User: The target is the SprT-like domain-containing protein.

Target sequence: MLYLETTGYNYSQRRCEDIVLWFVAKYLPRHKLDITVNHRGLLREGVYGWCTVQDCDHRPRAFEIELHNRMDPILYTQTLLHELWHVYQHVKGNLKDKGSKRFWKGTDYSLADYSNQPWELEAMEMEIKLYHCYIGLGPESHGKGTPFPNRLTSS

Starting minibinder: MKELLRKFGLQELQFLLRAYSEAYQETGGDKEEIARMMRAQFESEEDFREFMEKASALFEEYLGAAR

The two are predicted to dock like this:
Amino acid sequence: MLYLETTGYNYSQRRCEDIVLWFVAKYLPRHKLDITVNHRGLLREGVYGWCTVQDCDHRPRAFEIELHNRMDPILYTQTLLHELWHVYQHVKGNLKDKGSKRFWKGTDYSLADYSNQPWELEAMEMEIKLYHCYIGLGPESHGKGTPFPNRLTSS
Amino acid sequence: MKELLRKFGLQELQFLLRAYSEAYQETGGDKEEIARMMRAQFESEEDFREFMEKASALFEEYLGAAR
Repeated sequence: MLYLETTGYNYSQRRCEDIVLWFVAKYLPRHKLDITVNHRGLLREGVYGWCTVQDCDHRPRAFEIELHNRMDPILYTQTLLHELWHVYQHVKGNLKDKGSKRFWKGTDYSLADYSNQPWELEAMEMEIKLYHCYIGLGPESHGKGTPFPNRLTSS
Repeated sequence: MKELLRKFGLQELQFLLRAYSEAYQETGGDKEEIARMMRAQFESEEDFREFMEKASALFEEYLGAAR
């Protein structure tokens, strides 16, 4: 059972819902999930997106995804899929935040620098794979994008 | 891909992967055309070839349950 809420400005609600419903049906079909996707200006924060656990450290099932508004459809879709993969990582227990510590597959990575964040590398690879899997389903995933997006990261 | 992450950092590597994805979509997966579009992003021929090898491998692993 998925509870999905979309909020914010300058986004396509249909695009957001189509992507989330597709992702959950394919990768998390048997979980009870509460997902909010909020769209706001994020450029001053230096990212296109955030994923935050909303309920608890143990077996989280409630998440907030924040996405920058005014993204072209390709960048939007890849960024949303990136953040949805972090939901997957939390739900499966591969990524776990506990207080100020972050664990990856049971190992404490709280002191890791940017070049050693395996959860982010996995999400970067998965956003590309998921994007092409998603657009292979037909016209609802498509839009015009730029060949070379801005050099901001998704978190 | 971990070696490329260390060389470029998260921000630049994500940019490069997204650029590859866009080129793939625009060309229908034509590796020679993608390579022409991507070459200018690299100063090093070695880095270019390593990136292209790793990126193309990601796309050849068709996404399903396994990732």

All structures and binding outcomes here are computed, not measured. What does Q11W+L13F+Q14K do to the binder?

Reply: It gives a large predicted loss. On binder helix 2, Q11 originally hydrogen-bonds to the target's R151 backbone, L13 rests against target M124, and Q14 hydrogen-bonds to target E127 and S154. The variant has no reliable pose, so lost bonds and crowding are only possible causes.

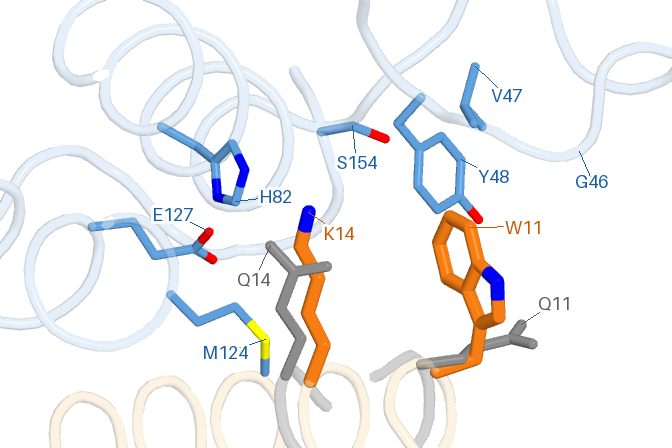
Q11W and Q14K near target V47, H82 and E127, with old side chains gray, new ones orange and target residues blue. Throughout, dashed lines are the polar contacts of just the one model drawn; some don't hold up in repeat predictions, and the text doesn't count them.

User: What about L5H+L10M+F15D?

Reply: It underperforms the start in silico. Binder L5 originally touches target S115 and L121, L10 meets target Y114, E120 and M124, and F15 lies against target F148, P149 and R151. The new contacts are uncertain, but histidine and aspartate may suit these partly nonpolar patches poorly.

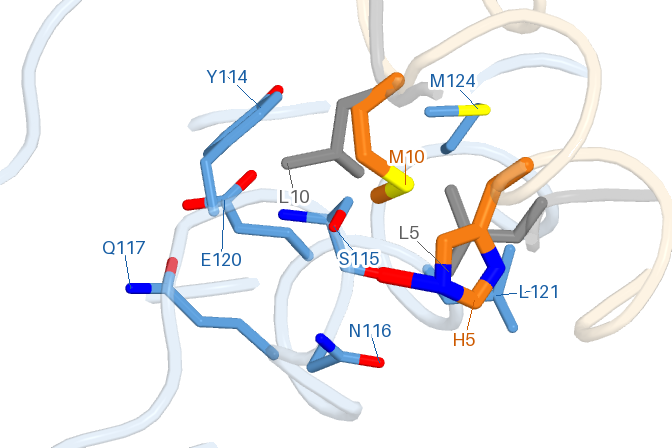
L10M and L5H beside target Y114, L121 and M124.

User: And Q14M+F15Y+R18N?

Reply: This is predicted to be very damaging. Binder Q14 and R18 both engage target E127, R18 through a salt bridge, while F15 covers target P149. The variant cannot be placed confidently, but neither methionine nor asparagine can offset the glutamate's charge.

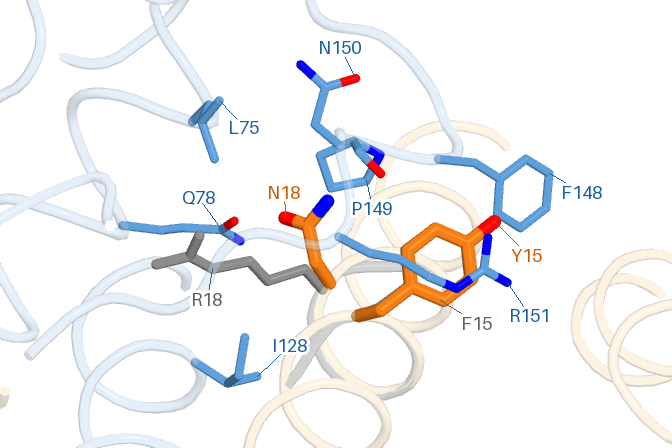
R18N and F15Y, overlaid on the earlier pose, near target Q78, F148 and P149.

User: How does Q11E+F15Q+R18K fare?

Reply: The predicted loss is large, and no dependable pose emerges. Binder Q11 and F15 both originally contact target R151. Glutamine removes the aromatic ring there, and lysine, though positive, may not reproduce R18's bonds to target E127 and S154.

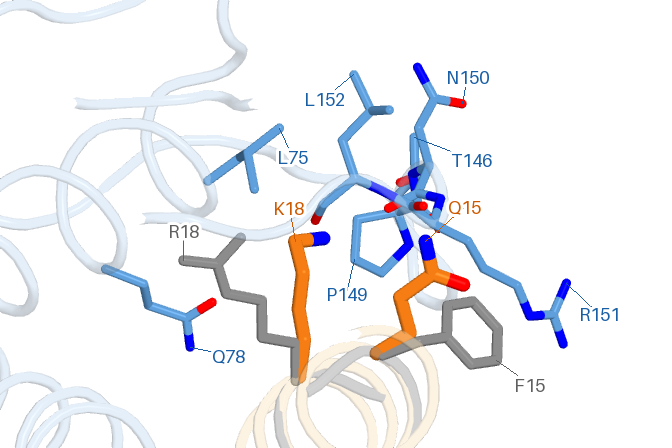
R18K and F15Q, overlaid on the earlier pose, near target Q78, P149 and R151.

User: What happens with K2L+L17H+L58Y?

Reply: It underperforms badly in silico. Binder K2 and L17 only graze the target, whereas L58, on helix 4, leans on target E125 and K129. The new arrangement is unresolved; a polar histidine near target M124 and I128, or the bulkier tyrosine, could be responsible.

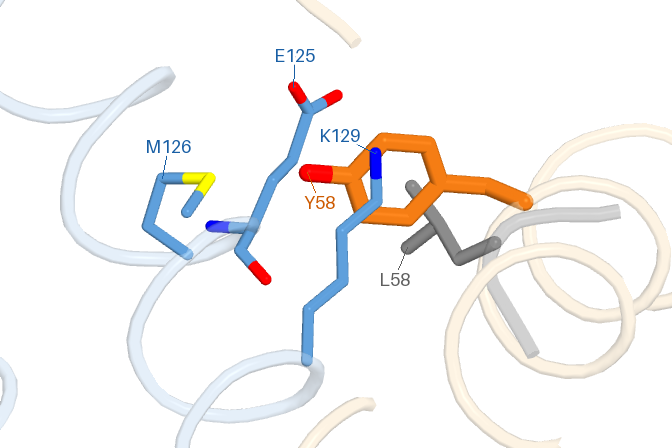
L58Y, overlaid on the earlier pose, beside target E125 and K129.

User: And M1L+A19V+Q41M?

Reply: That is a predicted loss. Binder M1 originally touches target L121 and E125, A19 sits against target F148, and Q41 skims target F148 and R151. Branched valine may fit poorly in alanine's helical site, but there is no trustworthy pose to check.

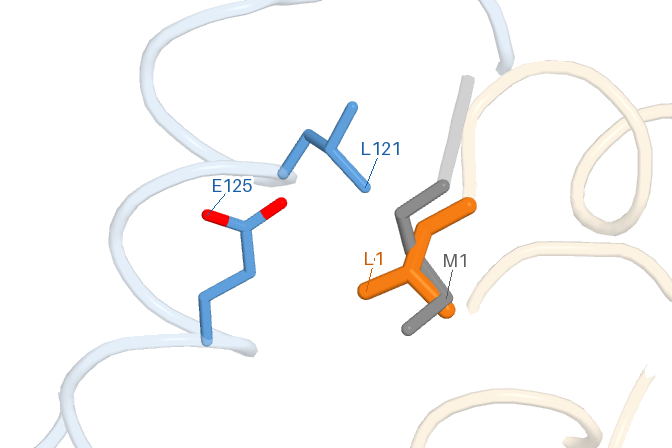
M1L near target L121 and E125.

User: What about L10A+E12V+L13I?

Reply: It is predicted to be highly damaging. Binder L10 and L13 originally share target M124, and E12 forms a salt bridge with target R151. Placement becomes uncertain, plausibly because the mutations shrink or reshape the nonpolar contacts and remove that charge pair.

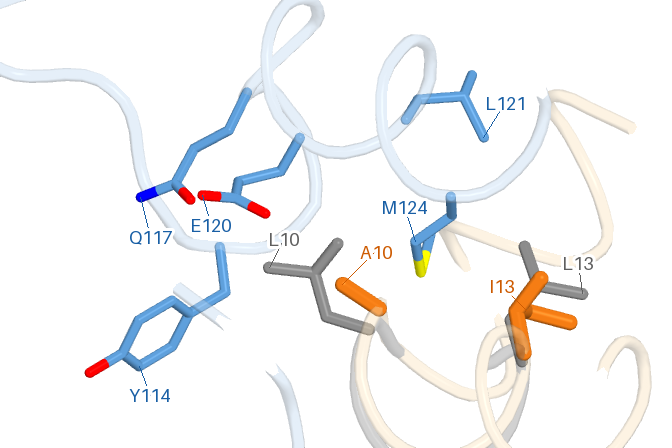
L10A and L13I, overlaid on the earlier pose, near target Y114, E120 and M124.

User: How about L13F+Q25R?

Reply: This variant underperforms in silico. Binder L13 originally meets target M124, while Q25 hydrogen-bonds to target Y131 and touches I135. The larger replacements may fit less well, though their contacts cannot be assigned.

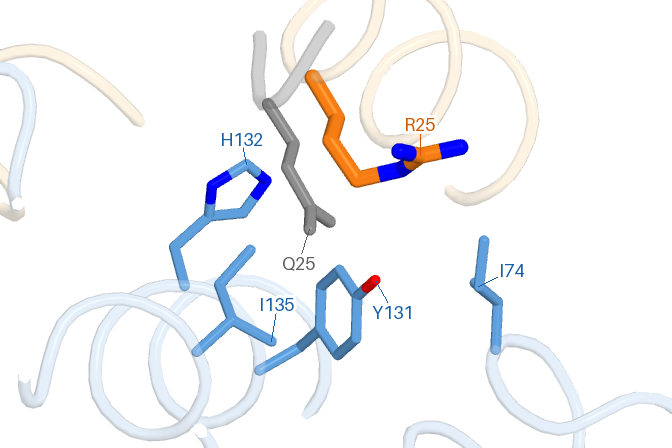
Q25R near target Y131, H132 and I135.

User: What does E22R+F59H+L63V do?

Reply: It brings a large predicted gain and becomes the best design so far. Binder E22 only touches target P147, whereas R22 forms a salt bridge with target D72 and lies along I74, F148 and P149. Arginine seems well suited, offering a long stem for the nonpolar surface and a positive tip for the acid.

Binder H59 keeps F59's contacts with target I128 and H132 and adds a hydrogen bond to the latter. Position 63 has no steady contact before or after, and binder S21, Y24 and Q25 shed some packing, although Q25 picks up target H142. No single mutation can be credited.

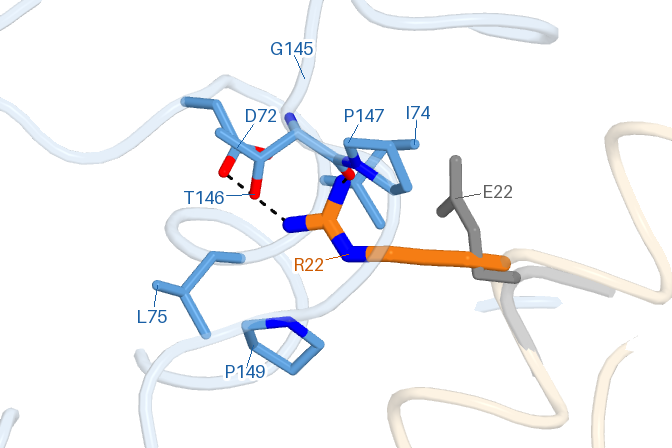
E22R near target D72, I74, P147 and P149.

User: On that background, what about L5F+Q14L?

Reply: The pair is predicted to be advantageous and is carried forward. Binder F5, on helix 1, retains target S115 and L121 and also reaches Q117 and M124. Binder L14 gives up glutamine's hydrogen bonds and nestles against target H82 and M124. Fuller nonpolar coverage around that methionine may outweigh the lost bonds, including binder Q11's to target R151.

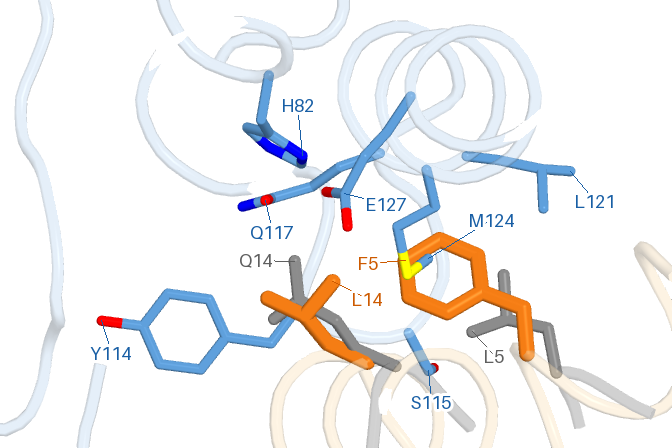
Q14L and L5F near target H82, Q117, L121 and M124.

User: And M52Q alone?

Reply: It gives a large predicted loss against the best design so far. Binder M52, on helix 4, has no steady target contact, and the variant lacks a reliable pose, so contacts do not explain this. Methionine may support the binder's own fold.

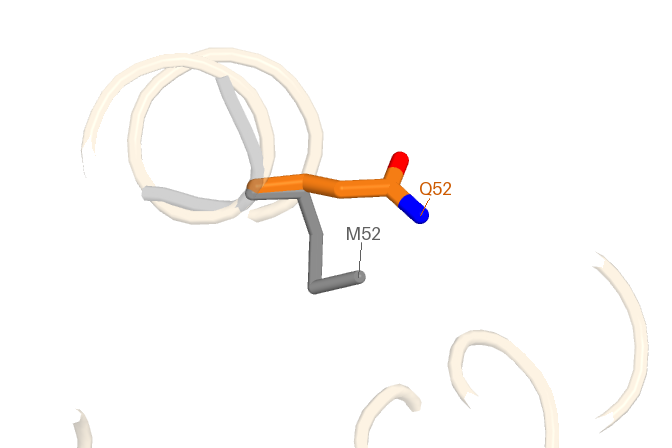
M52Q, overlaid on the earlier pose, with no target residue close enough to draw.

User: How does F5R+Q41H do?

Reply: It underperforms severely in silico. Arginine puts a charge where binder F5 covers target L121 and M124, and histidine replaces Q41 on helix 3, which now hydrogen-bonds to target R151. Either could matter, as the new contacts are undetermined.

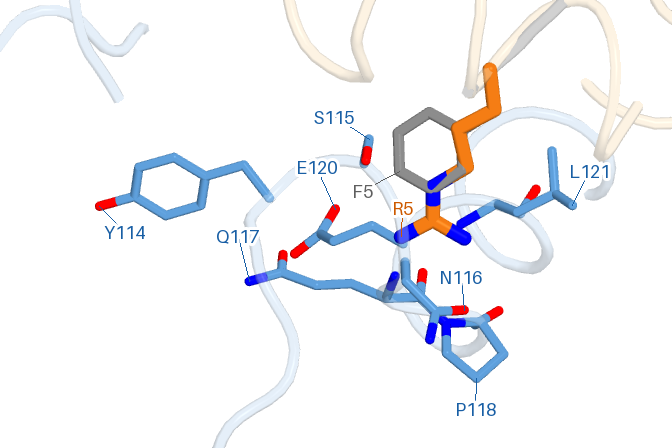
F5R, overlaid on the earlier pose, near target S115, Q117 and L121.

User: What about E12N+L14K?

Reply: This is predicted to be strongly damaging. Binder N12 makes only a hydrogen bond to target R151, where E12 has a salt bridge and packing. Binder K14 keeps target M124 and gains a salt bridge with E120, but loses H82. The new charge pair apparently cannot repay those losses, perhaps because stripping water from lysine is costly.

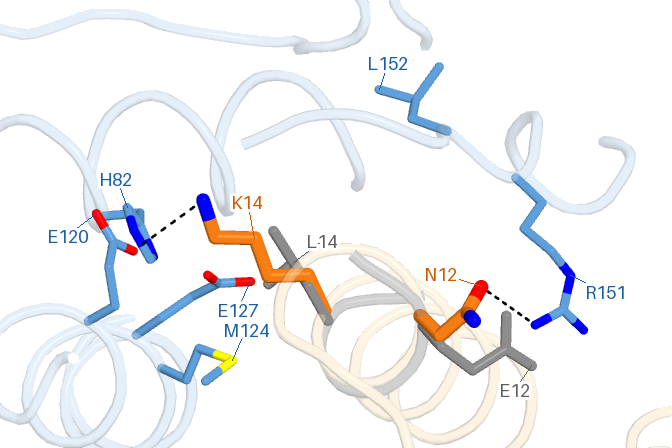
L14K and E12N near target H82, E120, M124 and R151.

User: And F5Y+G28P+A66L?

Reply: A large predicted loss follows, with no convincing pose. Tyrosine adds a hydroxyl to the ring lying on target L121 and M124, proline constrains a binder loop away from the target, and leucine enlarges binder A66, which touches target H132 and C133. Their effects cannot be separated.

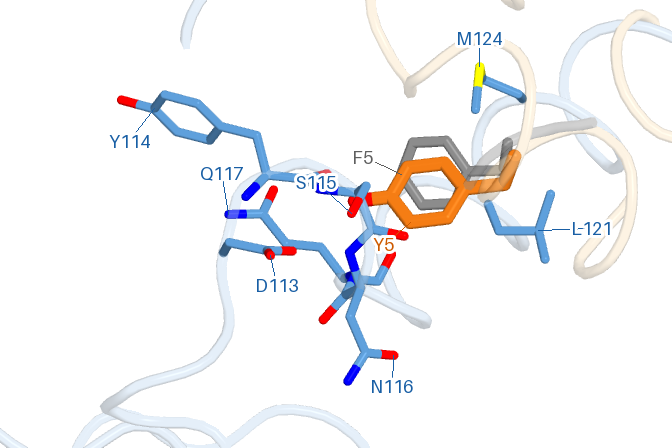
F5Y, overlaid on the earlier pose, near target S115, L121 and M124.

User: What does E61K do?

Reply: It outperforms the best design so far in silico and is kept. Binder E61 pairs with target K129 in the starting design, but by now neither it nor K61 holds a steady contact. Elsewhere, binder Q11 gains target V47 and L152, and R18 packs against target E127, while binder M1 and L10 lose some packing and H59 its hydrogen bond. These shifts offer no clear explanation; a better charge match near target E125 is possible.

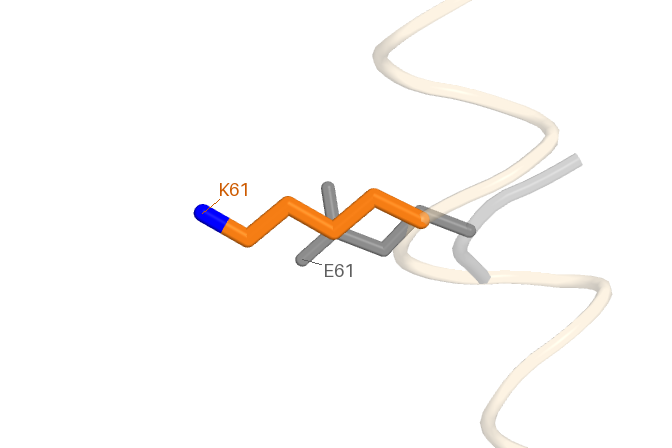
E61K, with no target residue close enough to draw.

User: And Y62H?

Reply: It is predicted to be damaging. Binder Y62 lies against target E125 and K129. Histidine keeps both and hydrogen-bonds to E125, which also gains a salt bridge from binder K61, but binder H59 loses target H132. The larger ring's packing may be worth more than the added polar bonds.

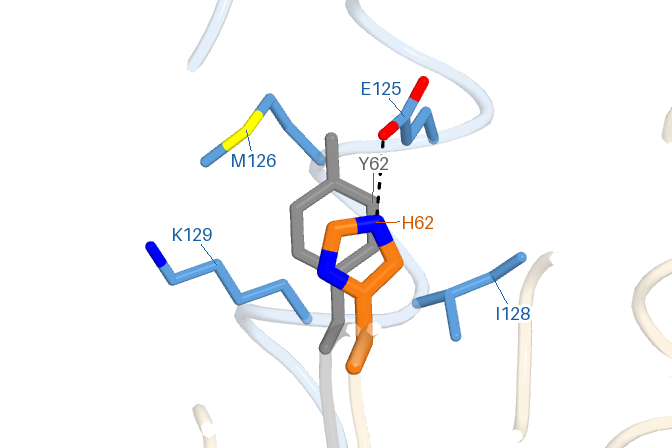
Y62H beside target E125, I128 and K129.

User: Which design is best overall?

Reply: The one carrying L5F+Q14L+E22R+F59H+E61K+L63V, which far outperforms the start in silico and has a confidently modelled interface.

Final sequence: MKELFRKFGLQELLFLLRAYSRAYQETGGDKEEIARMMRAQFESEEDFREFMEKASALHEKYVGAAR

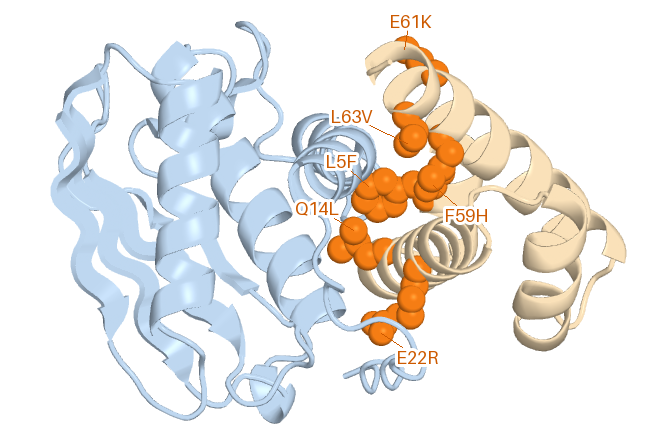
The final complex, with the target pale blue, the binder pale orange and side chains that differ from the start as orange spheres.

User: What does this target want from a binder?

Reply: The predictions favor nonpolar coverage around target L121, M124 and H82, supplied by binder F5, L13, L14 and L17, with F15 and small A19 against the target loop around F148 and P149. They also favor three charge pairs from helix 2: binder E12 with target R151, binder R18 with target E127, and binder R22 with target D72. On helix 4, they favor L58, H59 and Y62 against the target helix spanning E125 to H132, and lysine over glutamate at binder position 61.

They argue against charges at binder positions 5 and 14, losing the ring at 15, glutamine at 52 and histidine at 62. Only positions 52, 61 and 62 are tested singly, so the other preferences are inferred from grouped mutations and modelled contacts.